A methionine on a helix, ringed by acidic side chains, marks this site on acyl carrier protein from Nevskia. The binder is an antibody Fv. All structures and binding effects here are predicted; none are measured.

Target: MTETVRDTQAQIIESLRKLLKKPATLGPTTNIVKDLQLDSLAVMDFIMSLEDQFEIVIPLDRVAEVETLGDLALVVDELRGRK

Starting binder: VH: QVQLQQSGADLVRPGASVKLSCTASGFSISDEYMHWVKQRPEQGLEWIGRIQALFGFIKYAPKFQDKATLTADTSSNTAYLQLSSLTSEDTAVYYCGRRFFFASWGQGTTLTVSS VL: DIVMTQSQKLMSTSVGDRVSITCKASQIIGSRVAWYQQKPGQSPKPLIYLASTRFTGVPDRFTGSGSGTDFTLTINNVQSDDLADYFCLQHTFRRATFGAGTKLELK

Predicted starting complex, target first:
């Protein structure tokens, strides 16, 4: 858990909190589909917003590996490091 | 239930500017991506850009970087496409679209630029 | 820029036939492809997203397939109401680009 991963996770959680219409407890173990009740298009919109926010491209095969916000933060932080 | 209602057909002179509108009902535009698309018979469909008003994300296709300006007014639930320095090449039907993969489309606005 | 190529501009078919419309990306895009139907004077109607998932309300006779660079929209048991233009779309790399379209007409 590097400082950059924690920063990336915090930014992802803050963005998601702003997008959700209802209060939710968000943390690294939060399951994106099961805990947030998002359909597949909503998940893709959220992923696109992270691409815009961090100026990265997130491969779909990496998205398929992700279950939790913590998993997502690791993927996003890795992609941010590649420039 | 979800609808995108675009402004009516417009006839404008070369060199002018125009602002096309897309008003949403059944959802809020503040936290969703709204897209704009240009259609001409010979050129097909061309993506102009997208806007997500909550975070202020705006992206343009390179061809439209100096032609188009995307804005949104969340209080009226309306997205706008402004086109500047109009020429005959801007004569087209313009669509707004909702979300990734354009899950909903407006009915289109016909713009005619005529000298 | 990613170019989406629909090599057939026009396809002739008969009611009841099976038709396949192809779209090729200029680089690998995974499955970030959608398909649309458009009839004269109408806005595009969403059919398929993520290469193979139907939008709500789209009949089962429309199926999408492919990954990487080669994508196919298949229409089974073509009906007269299916005669229209069909476009593919890619939505990756911060941009969206459309194929030029394929018109489906009766023989």

Binder residues carry H: (heavy) or L: (light), numbered sequentially along each chain; target residues have no prefix. Each trial changes the parent, the best design so far, which stays unless beaten.

Tell me whether H:Tyr33Asn, H:Leu54Pro, H:Phe55Lys and L:Arg94Thr affect binding. In CDR-H1, H:Tyr33 touches Met48, Ser49 and Asp52; in CDR-H2, H:Leu54 and H:Phe55 cover Lys18 and Leu19.

Result: They seem to: predicted binding weakens greatly. H:Asn33 hydrogen-bonds to Ser49, but positions 54 and 55 let go, so lost hydrophobic contact probably contributes.

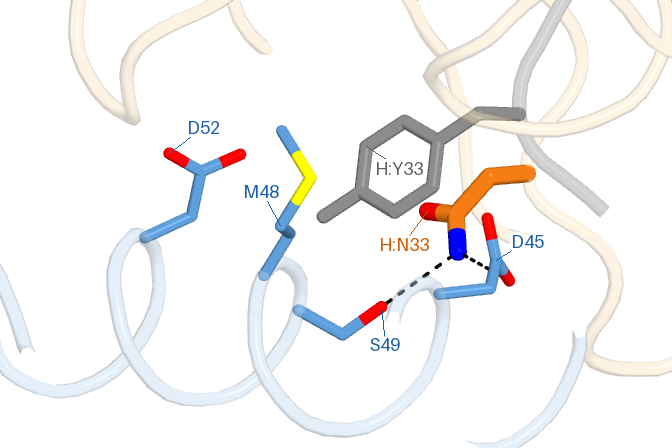
H:Tyr33Asn beside Met48, Ser49 and Asp52, with the old side chain gray, the new orange and target residues blue. Each close-up shows one of several predicted models, with close polar atoms joined by dashes; the text goes by what most predictions agree on, which may be fewer bonds.

Would H:Tyr33Trp, H:Arg99Lys, H:Phe100Ser and L:Ser31Asp help or hurt? In CDR-H3, H:Arg99 forms salt bridges with Asp39 and Asp45, while H:Phe100 lies against Met44 and Met48.

Result: Hurt, badly, in the prediction. H:Trp33 adds contacts, but H:Lys99 misses Asp39 and H:Ser100 misses Met44, losses that may outweigh the gain.

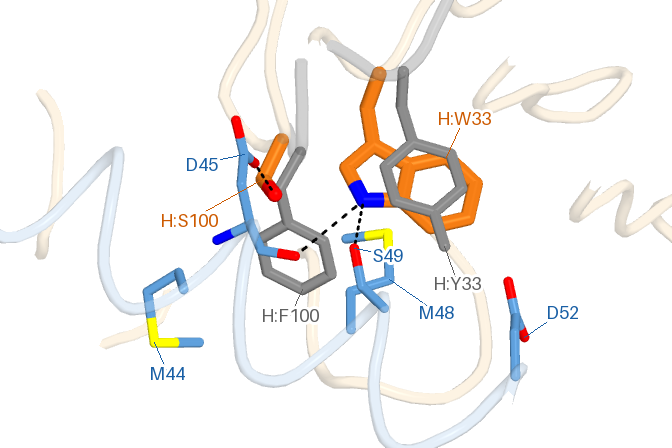
H:Tyr33Trp and H:Phe100Ser with Met44, Asp45 and Met48.

Would ordering H:Phe100Tyr give me a better binder? Besides touching both methionines, H:Phe100 hydrogen-bonds to Asp45 through its backbone.

Result: Yes, a better predicted binder, and the new parent. Tyrosine keeps those contacts and also rests against Asp45, while L:Arg94 in CDR-L3 engages Glu51. A ring with a polar tip plausibly suits methionines bordered by acids.

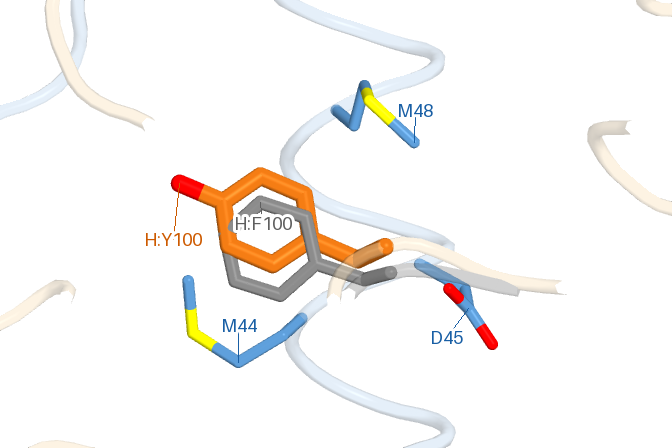
H:Phe100Tyr with Met44, Asp45 and Met48.

True or false: H:Tyr33Met would outperform the parent. The tyrosine's contacts include a hydrogen bond to Asp52.

Result: False, the two are predicted to tie. H:Met33 only grazes Asp52, but H:Tyr100 now hydrogen-bonds to it, perhaps compensating.

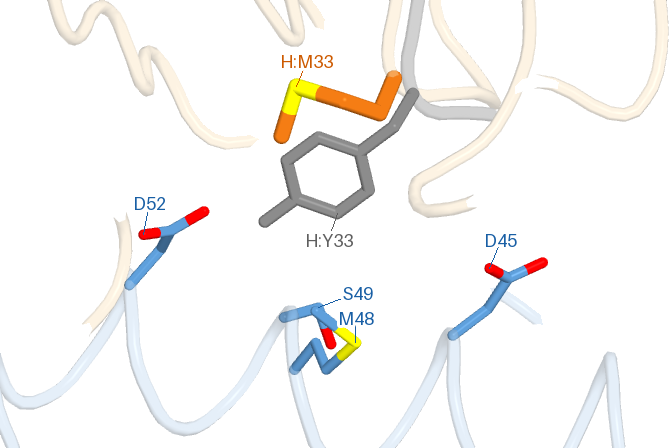
H:Tyr33Met with Met48, Ser49 and Asp52.

Tell me whether H:Asp31Thr, H:Phe55His, L:Ser31Lys and L:Phe93Arg affect binding. H:Asp31 touches Lys21; H:Phe55 spans Ser15, Lys18 and Leu19; L:Phe93 meets Val57.

Result: They seem to: predicted binding weakens. H:Thr31 and H:His55 touch Leu19, and L:Arg93 trades Val57 for Glu51, which L:Arg94 releases. The neighboring arginines may compete.

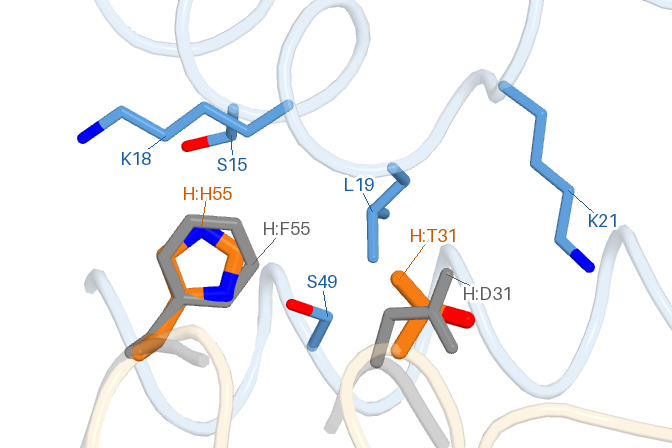
H:Phe55His and H:Asp31Thr with Lys18, Leu19 and Lys21.

Would H:His35Ser, L:Arg32Phe, L:Tyr49Gln and L:Phe55Leu help or hurt? In CDR-L1, L:Arg32 pairs with Glu51 and hydrogen-bonds to the Ile58 backbone. Framework residue L:Tyr49 hydrogen-bonds to Ser40, and L:Phe55 touches Leu41.

Result: Hurt, with a large predicted loss. L:Phe32 keeps only nonpolar contacts, the Ser40 bond disappears and the binder shifts, possibly for want of those polar anchors.

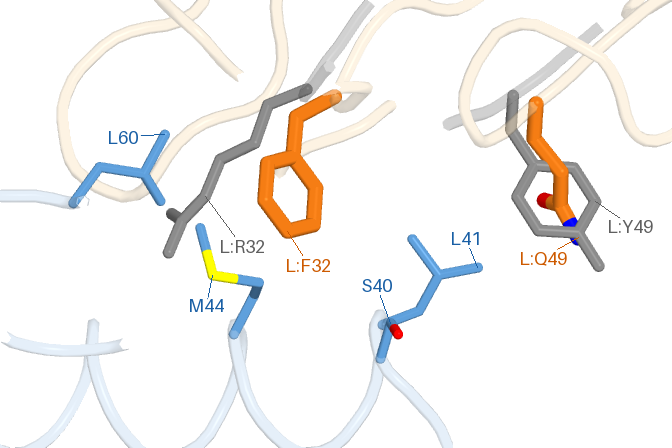
L:Arg32Phe and L:Tyr49Gln near Ser40, Leu41, Met44 and Leu60, with the old binder overlaid on the new pose.

Would ordering H:Asp31Thr, H:Phe57Leu, H:Phe101Gly and L:Gly30Glu give me a better binder? H:Asp31 touches Lys21; H:Phe57 covers Ser49, Asp52 and Gln53; H:Phe101 meets Leu41; L:Gly30 makes no steady contact.

Result: Yes, binding is predicted to improve, and all four carry forward. H:Leu57 keeps the ring's partners, H:Thr31 reaches Leu19 and H:Gly101 releases Leu41. L:Glu30 meets Pro59 and hydrogen-bonds to the Leu60 backbone, which may offset repulsion from nearby Asp61. No single change can be credited.

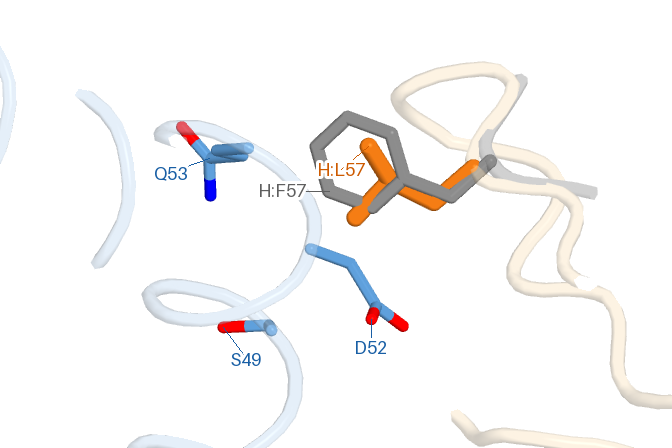
H:Phe57Leu with Ser49, Asp52 and Gln53.

True or false: H:Phe55Gln, H:Tyr100Trp, L:Arg32Trp and L:Arg94Tyr together would outperform the parent. H:Tyr100 covers the methionines, while L:Arg32 pairs with Glu51 and L:Arg94 with Asp52.

Result: False, the variant is predicted to underperform. H:Trp100 still covers the methionines, but both salt bridges vanish and L:Glu30 disengages. Rings probably replace positive charge poorly here.

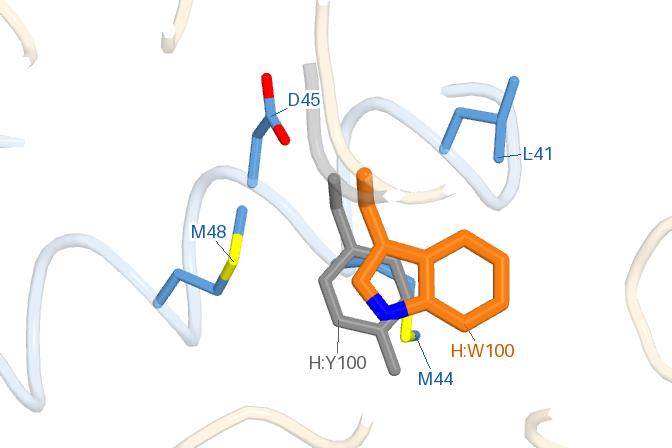
H:Tyr100Trp with Leu41, Met44, Asp45 and Met48.

Tell me whether H:Leu57Phe, H:Tyr100Gly, L:Ser31Asn and L:Leu50Phe affect binding. H:Leu57 lies by Asp52, H:Tyr100 touches both methionines, and L:Leu50 meets Met44.

Result: They seem to: modelled binding weakens. Both phenylalanines keep their predecessors' contacts, but H:Gly100 retains only the backbone bond to Asp45, and L:Arg94 loses Asp52. Uncovering the methionines is a likely cost.

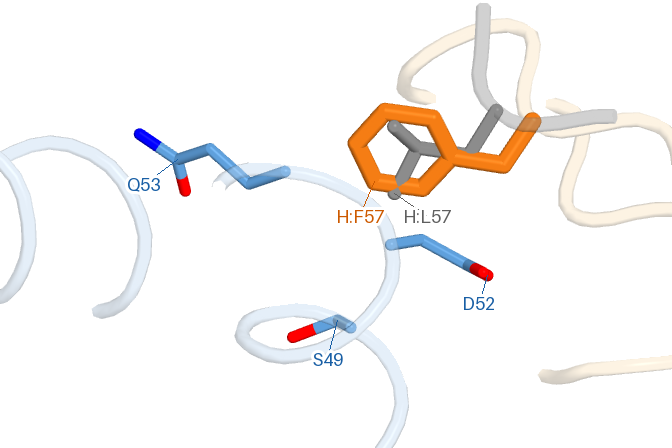
H:Leu57Phe with Ser49, Asp52 and Gln53.

Would H:Phe55Gln alone help or hurt? The ring rests against Ser15, Lys18 and Leu19.

Result: Neither, really, by prediction, so the parent stays. Glutamine hydrogen-bonds to Ser15 and Gln53, apparently a fair exchange for the ring's packing.

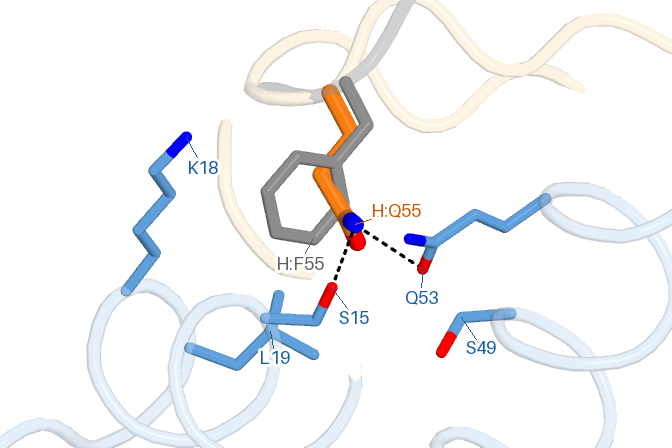
H:Phe55Gln with Ser15, Lys18, Leu19 and Gln53.

Would ordering H:Tyr33Leu, H:Gln52Met, H:Arg99Gln and L:Arg32Tyr give me a better binder? H:Tyr33 hydrogen-bonds to Asp52, and the arginines pair with Asp39, Asp45 and Glu51.

Result: No, a far worse predicted binder. The replacements all touch the target, but those polar links are gone. Contact alone seemingly cannot replace charge pairing.

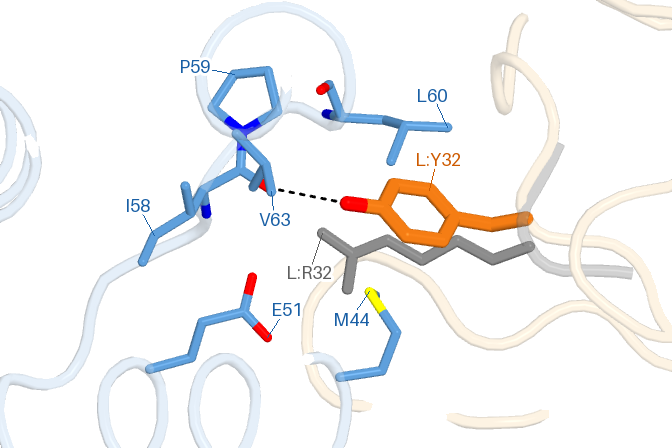
L:Arg32Tyr with Met44, Glu51 and Leu60.

True or false: H:Thr31Ser, H:Phe55Trp, H:Tyr100Ser and L:Arg32Gly together would outperform the parent. The first two positions touch Leu19, H:Tyr100 the methionines, and L:Arg32 Glu51.

Result: False, predicted binding falls far short. H:Ser100 hydrogen-bonds to Asp45 but leaves the methionines, and L:Gly32 cannot reach Glu51. These side chains are probably too small.

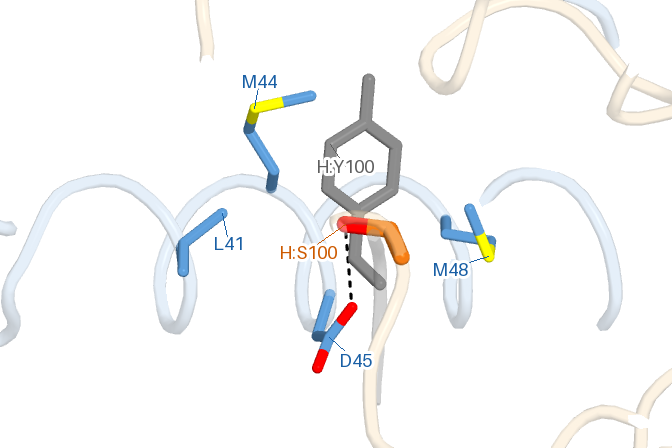
H:Tyr100Ser with Met44, Asp45 and Met48.

Tell me whether H:Thr31Ile, H:Tyr33Arg, H:Arg99Asn and L:Arg94Ile affect binding. H:Thr31 touches Leu19 and H:Tyr33 Met48; the arginines pair with Asp39, Asp45 and Asp52.

Result: They seem to: predicted binding weakens sharply. H:Arg33 takes over Asp45 and Asp52 but leaves Met48, and L:Ile94 disengages. Where the charge sits appears to matter.

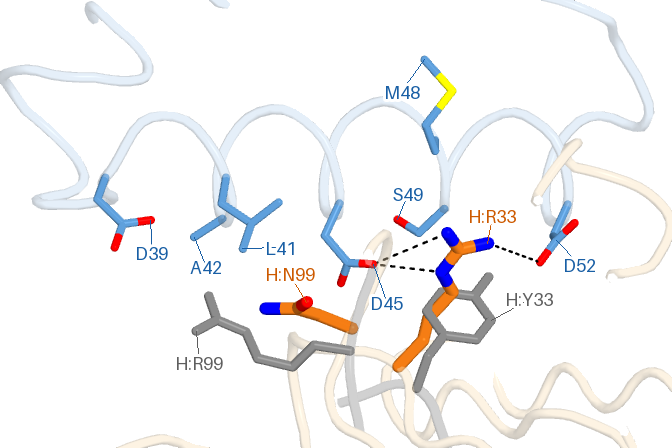
H:Tyr33Arg and H:Arg99Asn with Asp39, Asp45, Met48 and Asp52.

Would H:Tyr33Leu, H:Leu57Val, L:Arg32Glu and L:Tyr49Leu help or hurt? The tyrosines hydrogen-bond to Asp52 and Ser40, H:Leu57 touches Ser49, and L:Arg32 pairs with Glu51.

Result: Hurt, the prediction says. All those contacts disappear, though H:Leu33 stays against Met48. Glutamate is probably a poor partner for this acidic surface.

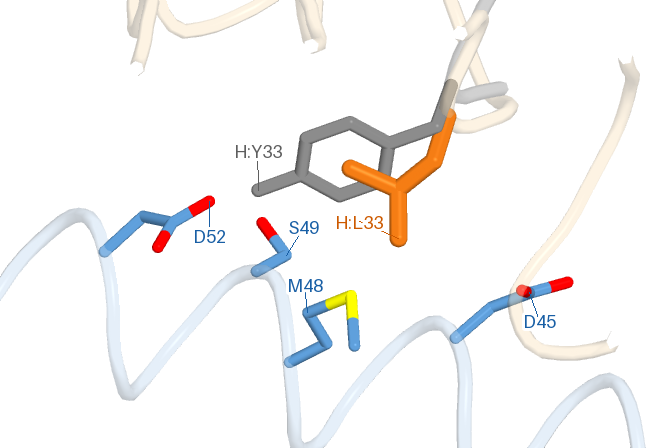
H:Tyr33Leu with Met48, Ser49 and Asp52.

Would ordering H:Phe55Leu, H:Leu57Asp, H:Arg99His and L:Arg94Lys give me a better binder? H:Phe55 covers Leu19, H:Leu57 and L:Arg94 meet Asp52, and H:Arg99 bridges Asp39 and Asp45.

Result: No, a much worse predicted binder. H:Asp57 crowds Asp52 with like charge, H:His99 only hydrogen-bonds to Asp45, and L:Lys94 loses its hold. Repulsion likely compounds the lost pairing.

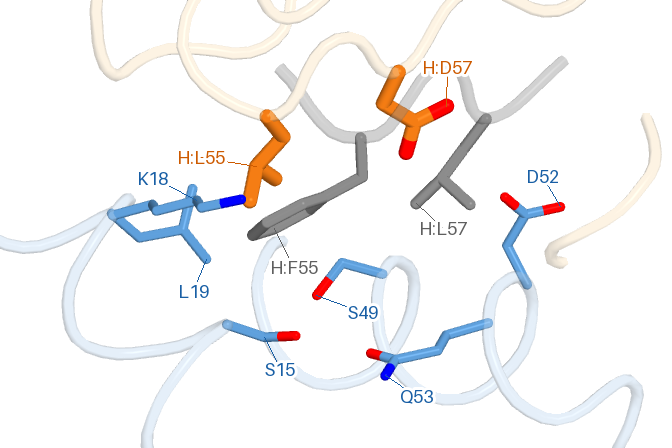
H:Phe55Leu and H:Leu57Asp with Lys18, Leu19 and Asp52.

True or false: L:Thr92Ala would outperform the parent. This CDR-L3 threonine has no lasting target contact.

Result: False, a tie is predicted. Alanine makes no contact either, which probably explains the indifference.

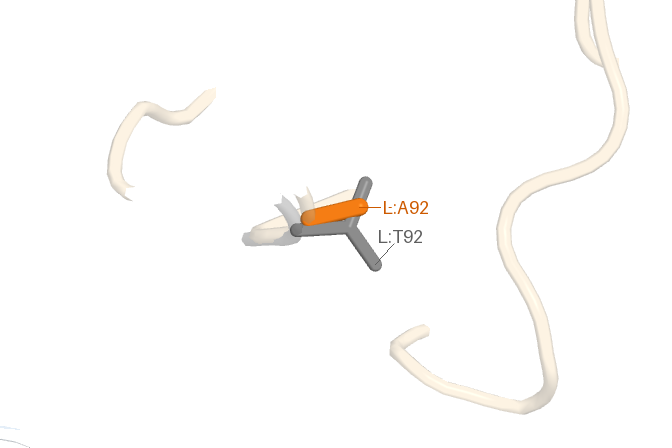
L:Thr92Ala, with no target residue near enough to draw.

Tell me whether H:Gln52Leu, H:Leu54Val, H:Phe55Gln and L:His91Asp affect binding. H:Gln52 brushes Leu19, H:Leu54 touches Lys18, H:Phe55 covers both and Ser15, and L:His91 has no steady partner.

Result: They seem to: predicted binding improves, making this the parent. H:Leu52 settles against Leu19, H:Val54 keeps Lys18, and H:Gln55 hydrogen-bonds to the Ser15 backbone. H:Phe55Gln alone tied, so its companions probably matter, perhaps with leucine covering Leu19 in the ring's place. Contacts suggest no role for L:Asp91.

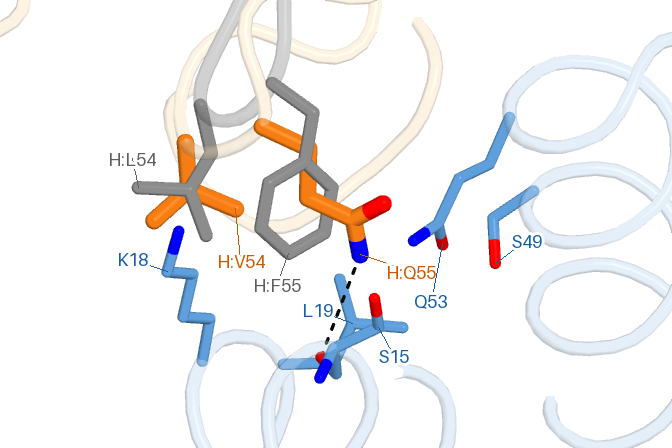
H:Phe55Gln and H:Leu54Val with Ser15, Lys18 and Leu19.

Would H:Leu57Phe, H:Lys59Tyr, H:Tyr100Arg and L:Ser31Asn help or hurt? H:Leu57 touches Asp52, H:Lys59 just reaches it, and H:Tyr100 covers Met44, Asp45 and Met48.

Result: Hurt, as modelled. H:Arg100 keeps both methionines and pairs with Glu51, yet L:Leu50 loses Met44 and L:Phe55 loses Leu41. The extra salt bridge may not repay that looser packing.

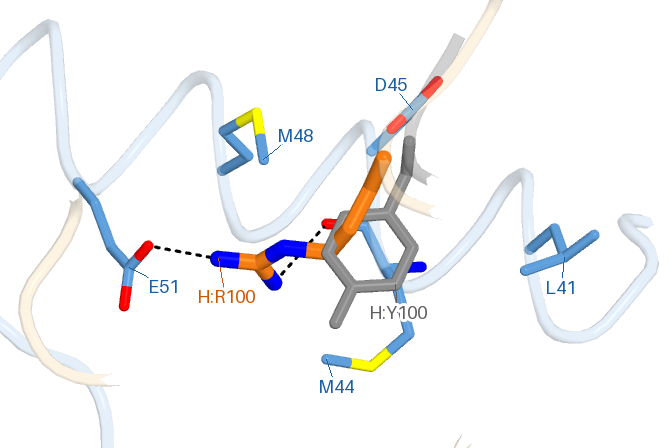
H:Tyr100Arg with Met44, Met48 and Glu51.

The best design, predicted to bind far better than the start, carries H:Asp31Thr, H:Gln52Leu, H:Leu54Val, H:Phe55Gln, H:Phe57Leu, H:Phe100Tyr, H:Phe101Gly, L:Gly30Glu and L:His91Asp.

Final binder: VH: QVQLQQSGADLVRPGASVKLSCTASGFSISTEYMHWVKQRPEQGLEWIGRILAVQGLIKYAPKFQDKATLTADTSSNTAYLQLSSLTSEDTAVYYCGRRYGFASWGQGTTLTVSS VL: DIVMTQSQKLMSTSVGDRVSITCKASQIIESRVAWYQQKPGQSPKPLIYLASTRFTGVPDRFTGSGSGTDFTLTINNVQSDDLADYFCLQDTFRRATFGAGTKLELK

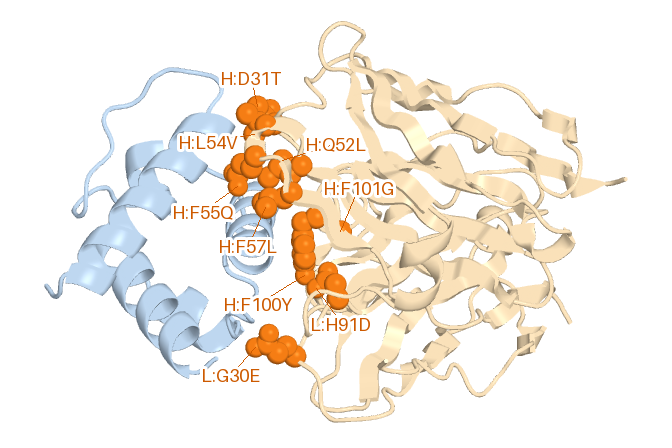
The final complex, with the target pale blue, the binder pale orange and changed side chains as orange spheres.

What does this target want from a binder? The predictions favor an aromatic ring over Met44 and Met48, with H:Tyr100 the only change shown to improve on its own. Around it they favor arginines facing the acids: H:Arg99 at Asp39 and Asp45, L:Arg32 at Glu51, and L:Arg94 and the never-varied H:Arg50 at Asp52. Every variant replacing H:Arg99, L:Arg32 or L:Arg94 fared worse, though always alongside other changes.

At the edges, the favored design puts leucines against Leu19 (H:Leu52) and Ser49 (H:Leu57), and hydrogen bonds at Ser40 (L:Tyr49) and the Leu60 backbone (L:Glu30). H:Tyr33 tolerates methionine, and H:55 accepts phenylalanine or glutamine. The predictions argue against small residues at H:100, acids at H:57 or L:32, and trading the established arginines even for lysine.